Client: The target is a solute-binding protein family 3/N-terminal domain-containing protein from Gammaproteobacteria. Structures and effects alike are computed, not measured: every effect discussed here rests on how a structure prediction model scores the interface.

Target sequence: MKSNLIVFVFIALFSTTVQSEVSVFALDIPGLHQKDGKGEYDKIISKAVVQSGKAKVVVLPPARAEAEFTKCNNCCLSPANKNPDFYEYGDNVVVTKAMSVAKVYIFTGKGEAIISDLKGLAGKNVGARNGMPYGKKFDASGISPKLVSDIKTNIKKIDSGRIDAFIAYYPDAYTVFEELGIDPYPHDVEHPIAVHPDSLICRGTGAGFIKEFNAAVH

Starting binder, which is the first running best: FKLVRMPGFNPADDGDLRDAIRDFNEALRDLQRVLNSGDIDPDDVEVLLENLDKYYILIDAGVKARQ

A model of the two together, with the target as the first chain:
Amino acid sequence: MKSNLIVFVFIALFSTTVQSEVSVFALDIPGLHQKDGKGEYDKIISKAVVQSGKAKVVVLPPARAEAEFTKCNNCCLSPANKNPDFYEYGDNVVVTKAMSVAKVYIFTGKGEAIISDLKGLAGKNVGARNGMPYGKKFDASGISPKLVSDIKTNIKKIDSGRIDAFIAYYPDAYTVFEELGIDPYPHDVEHPIAVHPDSLICRGTGAGFIKEFNAAVH
Amino acid sequence: FKLVRMPGFNPADDGDLRDAIRDFNEALRDLQRVLNSGDIDPDDVEVLLENLDKYYILIDAGVKARQ
Repeated sequence: MKSNLIVFVFIALFSTTVQSEVSVFALDIPGLHQKDGKGEYDKIISKAVVQSGKAKVVVLPPARAEAEFTKCNNCCLSPANKNPDFYEYGDNVVVTKAMSVAKVYIFTGKGEAIISDLKGLAGKNVGARNGMPYGKKFDASGISPKLVSDIKTNIKKIDSGRIDAFIAYYPDAYTVFEELGIDPYPHDVEHPIAVHPDSLICRGTGAGFIKEFNAAVH
Repeated sequence: FKLVRMPGFNPADDGDLRDAIRDFNEALRDLQRVLNSGDIDPDDVEVLLENLDKYYILIDAGVKARQ
């Protein structure tokens, strides 16, 4: 009778602890998600769910992060949201509380006029980072951007006159400007062309994971 | 090159797999055009390689869903 009770206690204790680690596929974004883990979103996610062993962050180029999220389960994409103007994931994903807010701006060359809207880009050579969502209004604008892999390449091209403007996110672009020790390029601070809540979107993680993340985000 | 919303992809959907194959072939044709241009822009090559990598991952997922 005692030996059977000990066996049940051992089995019950061991069988209650199996947990699957959530994969967070993160877009490599200067200052937000970095391979060294020092981005602002890396730190938020680490405190919320990584330090407790419930998740890991995998920082990838934007197009690759999207592709990995598309095929995964028990996973999240960061940063993302459920705005159908920017994402087509529908009801298959659950969105968390936002970690922050990002803005999309048009940047022009040093000493050039500010452009505040997409109509002002007509006939101009426009740079944009590959794999970033800029929304249905941009997609419908008829602008065929010159794609680049990072914001630094936009800067090189605008300085050389190979593009007239580039589309980029705040705070991402500002992080790059600071890293290079340069002033921000002209843009209309008061009129971003889009504003994004930056959340996780998750597939198959369960409600407990979402609640734990949300409880840790201020 | 395409600049669109982040579309969904269902590995089990034949239409999505065919679209990924089409997009891979388009990116490959664009890469051939850039390499044949006589003035190769390395920034264009880098973007095309990023897209080929993405579409490879999607196609591979589609093949695996059918095994």

How does tryptophan in place of Glu50 look for binding?

Consultant: Poor; predicted binding deteriorates sharply, so the running best stays as it is. Glu50 sits on the binder's second helix, where it hydrogen-bonds to the target's Asn130 and Ser149 and also rests against Ser149. The model cannot settle on a placement for the tryptophan, so its new contacts can't be read. A likely reason for the drop is that a large, mostly nonpolar ring replaces a charged side chain that suits two polar neighbours.

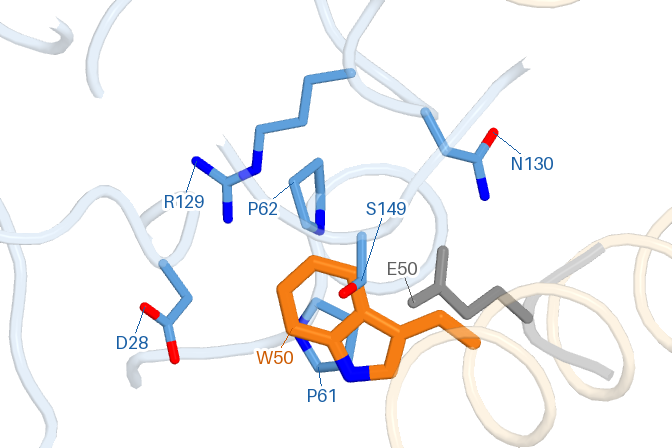
Close-up of tryptophan in place of Glu50, with the target's Asp28, Pro61, Pro62, Arg129, Asn130 and Ser149; the old side chain is gray, the new one orange and the target's residues blue. Dashes in these pictures mark polar contacts in a single prediction; some don't hold up in repeat predictions, and the text doesn't count them.

Client: I'm planning to introduce tryptophan in place of Arg5. What happens to binding?

Consultant: Predicted binding stays put, and the replacement isn't carried forward. Arg5 lies in the binder's leading loop, paired with the target's Glu88 but also near Lys136, which carries the same positive charge. Tryptophan gives up the salt bridge. In return it lies against the target's Glu66, Tyr87 and Pro133 and hydrogen-bonds to the backbone of Phe86. Elsewhere, the binder's Lys54 loses its contact with the target's Ala67. The likely reading is an even trade of charge pairing for aromatic contact.

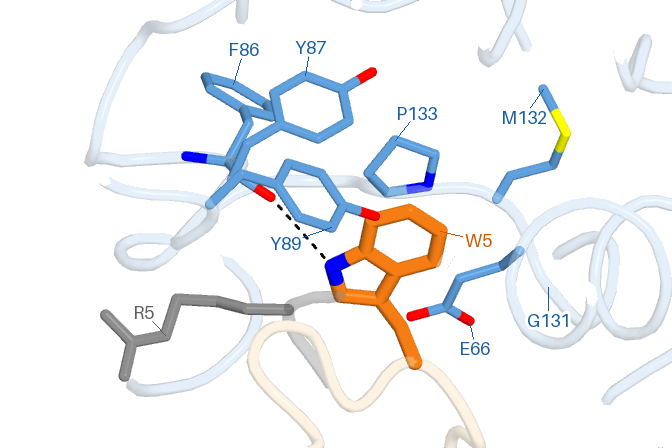
Close-up of tryptophan in place of Arg5, the old binder laid onto the new pose, with the target's Glu66, Phe86, Tyr87, Tyr89, Gly131, Met132 and Pro133.

Client: What happens to affinity for the target when glutamine in place of Asp53 is introduced into the binder?

Consultant: Predicted affinity falls a long way, and the running best is kept. Asp53, on the second helix, forms a salt bridge with the target's Arg64. Glutamine still reaches Arg64, touching it and hydrogen-bonding to it, but it has no charge. The inference is that this spot needs a negative charge facing the arginine, and that a neutral hydrogen bond is a weak substitute.

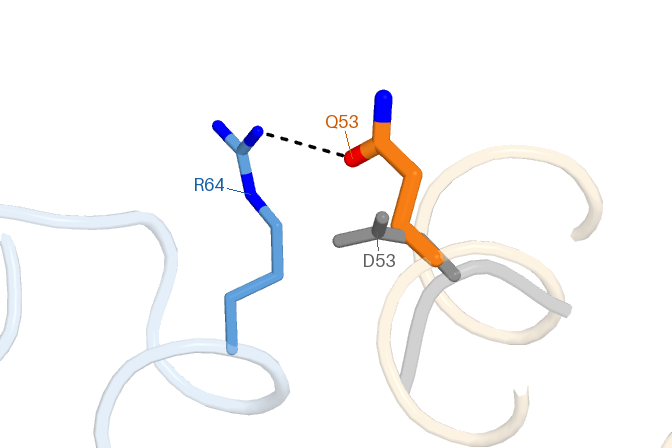
Close-up of glutamine in place of Asp53, with the target's Arg64.

Client: How is the thermodynamic favourability of binding affected by lysine in place of Leu3?

Consultant: By prediction it is unaffected, and Leu3 remains in the running best. In the leading loop, Leu3 makes nonpolar contact with the target's Tyr134 and Phe138. Lysine swaps that for a salt bridge with the target's Asp139. Meanwhile, the binder's Lys54 loses its own salt bridge with the target's Glu66. The gain and the losses may roughly cancel, though the contacts alone can't prove it.

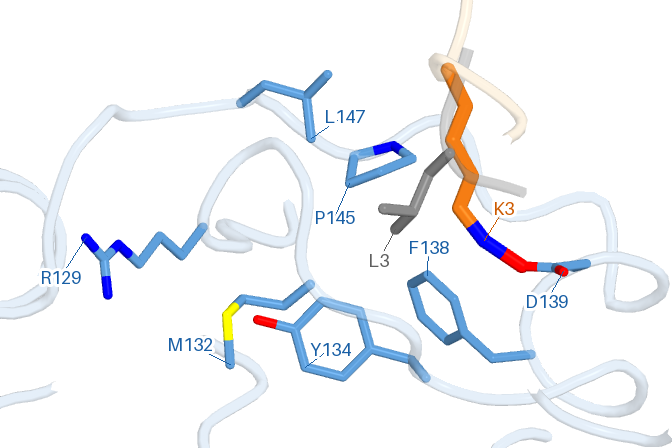
Close-up of lysine in place of Leu3, with the target's Arg129, Met132, Tyr134, Phe138, Asp139, Pro145 and Leu147.

Client: Does the variant with phenylalanine in place of Asn51 weaken or strengthen the association of the binder with the target?

Consultant: It weakens it, and by a large margin in the predictions, so Asn51 stays. This second-helix residue hydrogen-bonds to the target's Asn130. Phenylalanine sits against Asn130 and Leu147 instead, but it has no polar group to offer. The added nonpolar contact apparently doesn't make up for leaving a polar partner unsatisfied.

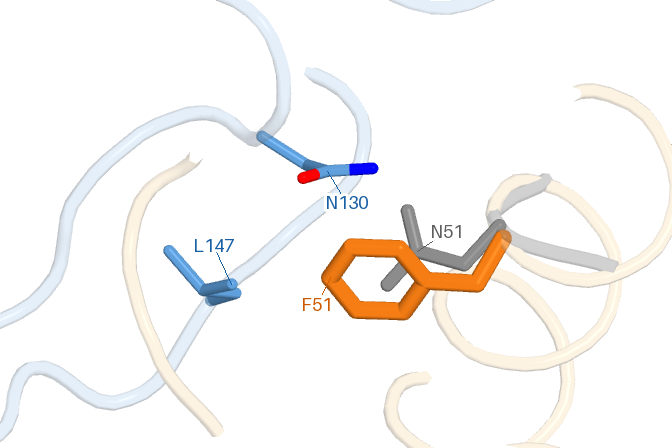
Close-up of phenylalanine in place of Asn51, with the target's Asn130 and Leu147.

Client: Would you be able to tell me whether lysine in place of Met6 damages the interface between this binder and the target?

Consultant: No, predicted binding likely holds, though with no gain to carry forward. Met6, in the leading loop, touches the target's Glu66, Tyr87 and Pro133, and its backbone hydrogen-bonds to the backbone of Glu88. With lysine, all that remains is a slight brush against Glu88. Losing so much contact at no predicted cost isn't explained by the contacts; it hints that this stretch of loop contributes little.

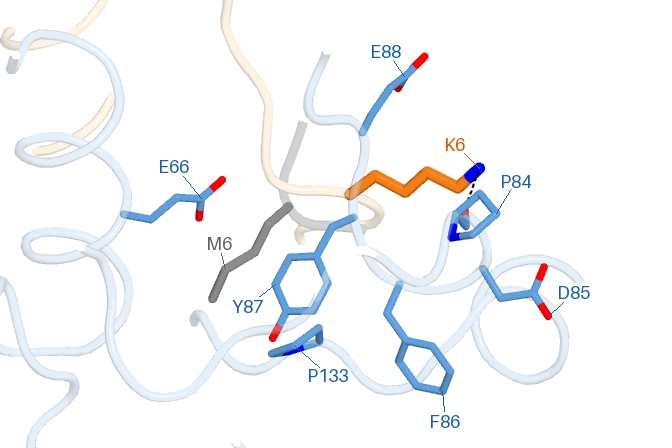
Close-up of lysine in place of Met6, with the target's Glu66, Pro84, Asp85, Phe86, Tyr87, Glu88 and Pro133.

Client: How does leucine in place of Asp23 look for binding?

Consultant: Promising: predicted binding improves by a large margin, and the leucine variant becomes the running best. Yet residue 23, on the binder's first helix, has no steady contact with the target before or after. The visible changes are in the leading loop, where the binder's Leu3 now meets the target's Asn130 and Arg5 meets Pro133. Those small shifts don't account for a gain of this size. An effect within the binder itself is possible, but the contacts can't show one.

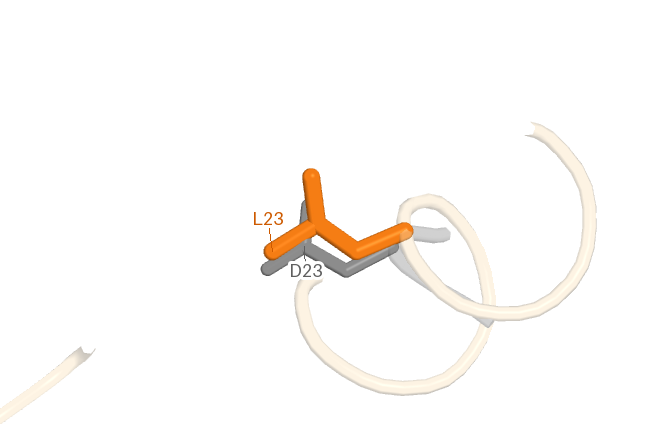
Close-up of leucine in place of Asp23; no target residue is close enough to be drawn.

Client: I'm planning to introduce serine in place of Arg5. What happens to binding?

Consultant: Predicted binding decreases, so Arg5 stays. In the current running best, Arg5 forms a salt bridge with the target's Glu66, lies against Glu66 and Pro133, and hydrogen-bonds to the backbone of Phe86. Serine keeps only a hydrogen bond to Glu66, while the binder's Leu3 picks up contact with the target's Ala63. The probable cause is that serine is too short and uncharged to replace what arginine does here. Tryptophan, which is also uncharged but large, held level in the starting design.

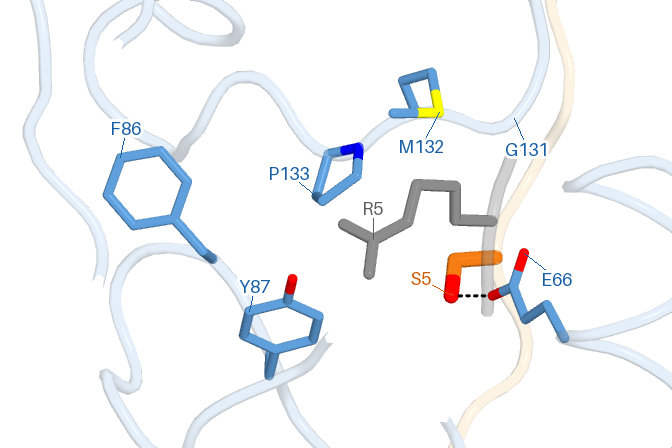
Close-up of serine in place of Arg5, with the target's Glu66, Phe86, Tyr87, Gly131, Met132 and Pro133.

Client: What happens to affinity for the target when lysine in place of Val47 is introduced into the binder?

Consultant: Predicted affinity falls steeply, and the replacement is dropped. Val47, on the second helix, nestles against the target's Asn130, Leu147 and Val148. The model finds no dependable position for the lysine. The natural inference is that a charged side chain is a poor match for a patch lined by leucine and valine.

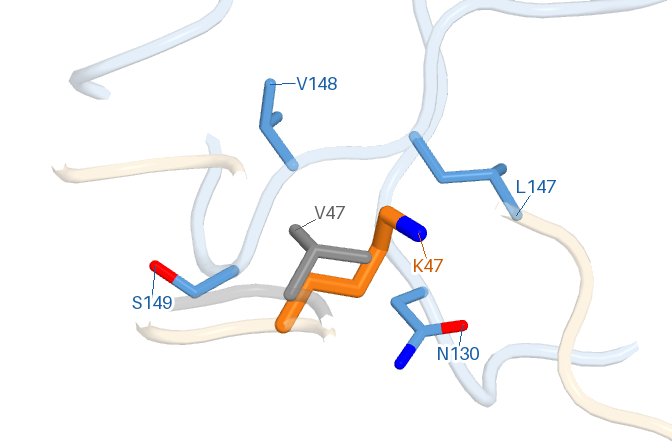
Close-up of lysine in place of Val47, with the target's Asn130, Leu147, Val148 and Ser149.

Client: How is the thermodynamic favourability of binding affected by tyrosine in place of Lys54?

Consultant: It goes up in the predictions, a plain gain, and the tyrosine variant is the new running best. On the second helix, Lys54 touches the target's Ala63 and Ala67 and forms a salt bridge with Glu66. Tyrosine gives up that charge pairing but lies against all three residues. Its broad aromatic ring probably covers this surface better. The leading loop shifts too: the binder's Arg5 now hydrogen-bonds to the backbone of the target's Gly131 and Met132, but loses Phe86 and Pro133, and Leu3 loses Asn130.

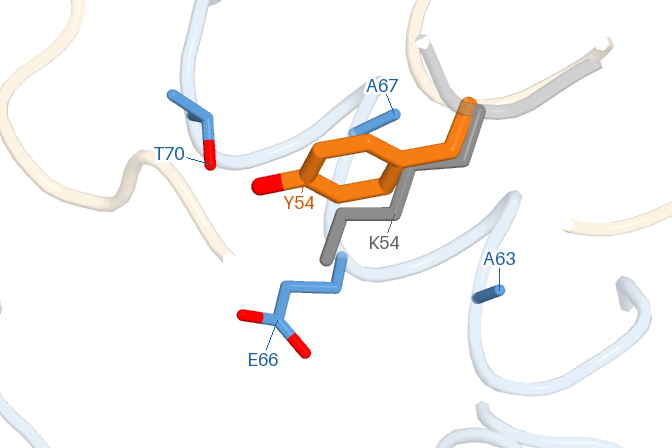
Close-up of tyrosine in place of Lys54, with the target's Ala63, Glu66, Ala67 and Thr70.

Client: Does the variant with proline in place of Ala61 weaken or strengthen the association of the binder with the target?

Consultant: The prediction is that it weakens it, so Ala61 is retained. Ala61 sits on the second helix against the target's Lys71, and proline keeps that contact. The backbone of the binder's Ile57 even gains a hydrogen bond to Lys71. The contacts therefore don't explain the loss. Proline generally fits poorly within helices, which is a possible cause but not one shown here.

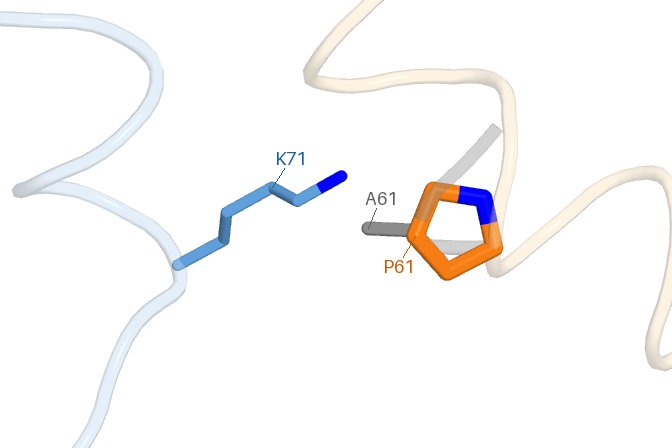
Close-up of proline in place of Ala61, with the target's Lys71.

Client: Would you be able to tell me whether alanine in place of Asn51 damages the interface between this binder and the target?

Consultant: Yes, predicted binding likely suffers, and asparagine is kept. Alanine can't make the side-chain hydrogen bond to the target's Asn130 and has no steady target contact at all. The binder's Arg5 also loses its hydrogen bonds to the backbone of Gly131 and Met132, while Tyr54 gains one to Glu66. As with phenylalanine at this position, the result fits a need for a polar side chain opposite Asn130, though the changes at Arg5 may share the blame.

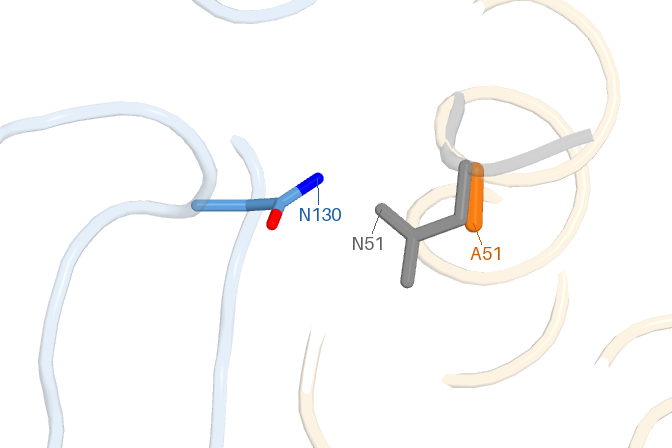
Close-up of alanine in place of Asn51, with the target's Asn130.

Client: How does methionine in place of Tyr54 look for binding?

Consultant: Poor; predicted binding deteriorates, and tyrosine stays in the running best. Methionine keeps contact with the target's Ala63 but loses Glu66 and Ala67. Other contacts move as well: the binder's Arg5 exchanges its hydrogen bonds to Gly131 and Met132 for one to the backbone of Phe86 and no longer lies against Glu66, Leu3 regains Asn130, and Asp43 pairs with Lys156. The likeliest reason is that a slim, flexible chain covers less of this surface than an aromatic ring.

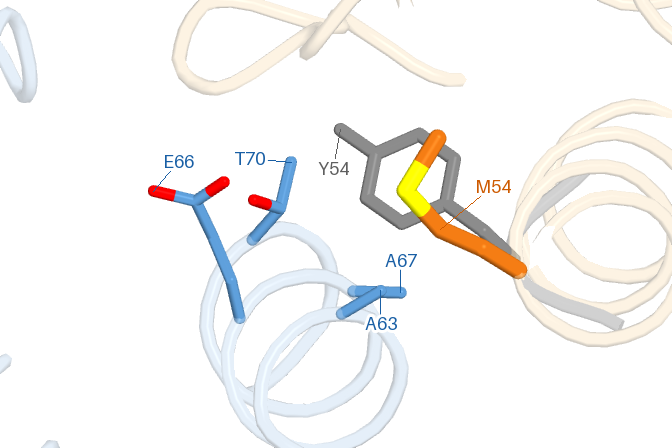
Close-up of methionine in place of Tyr54, with the target's Ala63, Glu66, Ala67 and Thr70.

Client: I'm planning to introduce proline in place of Asp14. What happens to binding?

Consultant: Predicted binding stays put, and the running best is unchanged. Residue 14 belongs to the first helix and has no steady contact with the target as either aspartate or proline. With nothing altered at the interface, a flat result is unsurprising.

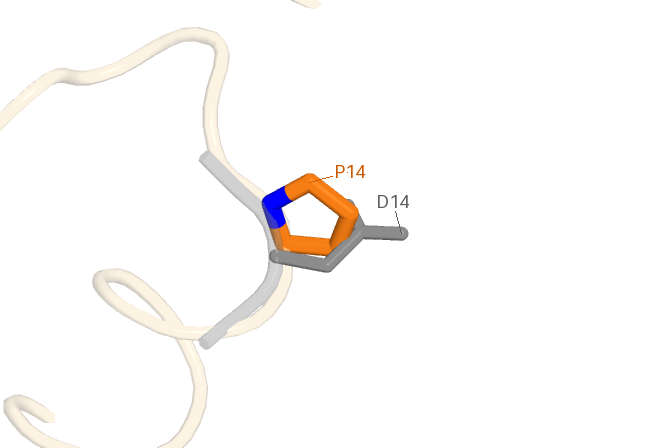
Close-up of proline in place of Asp14; no target residue is close enough to be drawn.

Client: What happens to affinity for the target when arginine in place of Lys2 is introduced into the binder?

Consultant: Predicted affinity holds steady, so Lys2 remains. In the leading loop, Lys2 only grazes the target's Leu147. Arginine appears much busier: a salt bridge with Asp139, a hydrogen bond to the backbone of Ile143 and contact with Pro145. The contacts don't explain why none of this helps; they do show that a longer list of contacts needn't mean a better prediction.

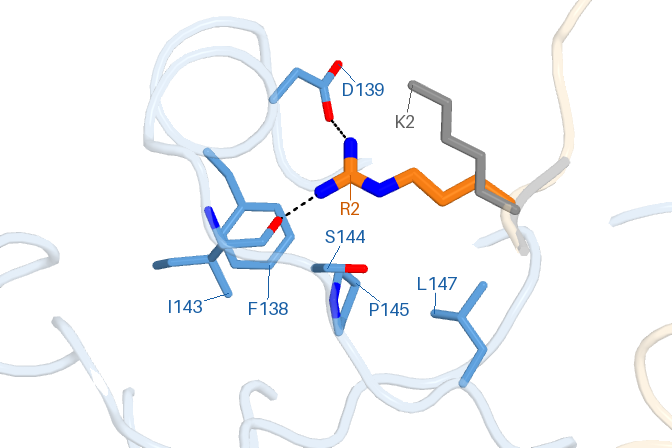
Close-up of arginine in place of Lys2, with the target's Phe138, Asp139, Ile143, Ser144, Pro145 and Leu147.

Client: How is the thermodynamic favourability of binding affected by histidine in place of Phe1?

Consultant: It is unaffected, according to the predictions, and phenylalanine is kept. Phe1, at the start of the loop, makes only faint contact with the target's Leu147; histidine does much the same with Asn130 and Leu147. The binder's Lys2 gains a salt bridge with Asp139, again without predicted benefit. A residue that touches so little probably has little to lose.

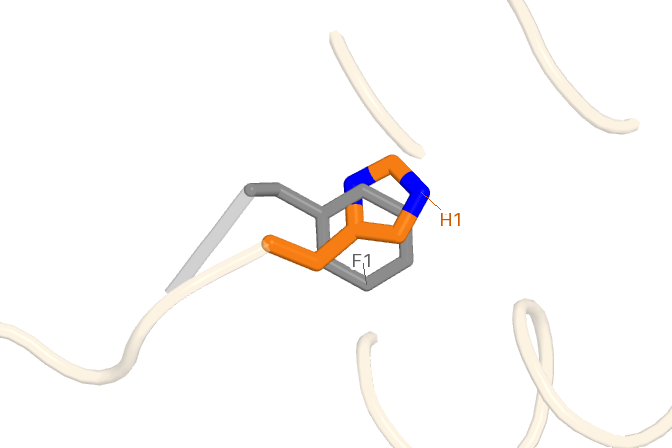
Close-up of histidine in place of Phe1; no target residue is close enough to be drawn.

Client: Does the variant with methionine in place of Ile57 weaken or strengthen the association of the binder with the target?

Consultant: It weakens it, by prediction, so isoleucine stays. On the second helix, Ile57 lies against the target's Arg64, Ala67, Glu68 and Lys71, and methionine touches the same four. The one recorded loss is next door, where the binder's Leu58 no longer meets Ala67. Methionine's more flexible chain may fit less snugly than compact isoleucine, but the contacts only hint at that.

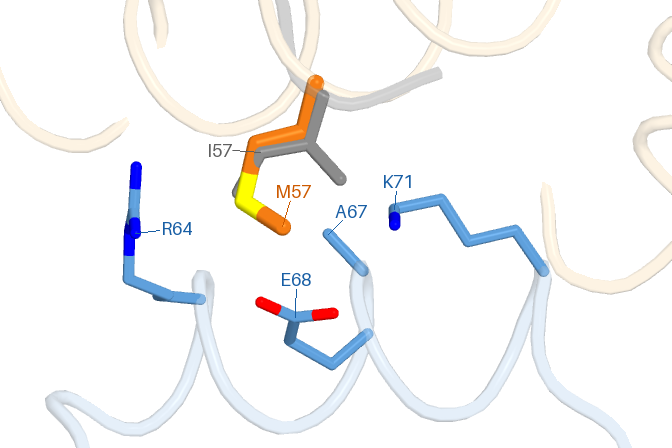
Close-up of methionine in place of Ile57, with the target's Arg64, Ala67, Glu68 and Lys71.

Client: Which design is the overall best, then?

Consultant: The one carrying leucine in place of Asp23 and tyrosine in place of Lys54. Its predicted binding is far better than the starting design's.

Final binder: FKLVRMPGFNPADDGDLRDAIRLFNEALRDLQRVLNSGDIDPDDVEVLLENLDYYYILIDAGVKARQ

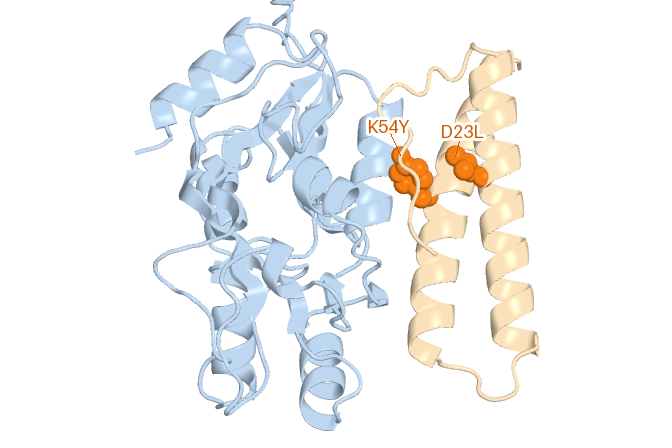
The whole final complex, target pale blue and binder pale orange, with the side chains that differ from the start as orange spheres.

Client: What does this target want from a binder?

Consultant: The predictions favor a second helix that matches the target's surface residue by residue. Val47 should stay nonpolar against Leu147 and Val148; lysine there is heavily penalised. Asn51 should stay polar to meet Asn130, since both phenylalanine and alanine do worse. Glu50 suits Asn130 and Ser149, and bulky tryptophan doesn't. Asp53 needs its negative charge opposite Arg64.

Further along that helix, position 54 favors an aromatic side chain over Ala63, Glu66 and Ala67: tyrosine outdoes both lysine and methionine. Position 57 prefers isoleucine to methionine, and position 61 is best spared proline. Asp41 and Asp43 pair with the target's lysines, notably Lys157, but no replacement tests them.

The leading loop is more forgiving. Single replacements at positions 1, 2, 3 and 6 change little. Arg5 is the exception: serine does worse there, though tryptophan matches arginine in the starting design. Finally, leucine at position 23 brings a large predicted gain without touching the target, so residues away from the interface deserve attention too, even when the contacts can't say why.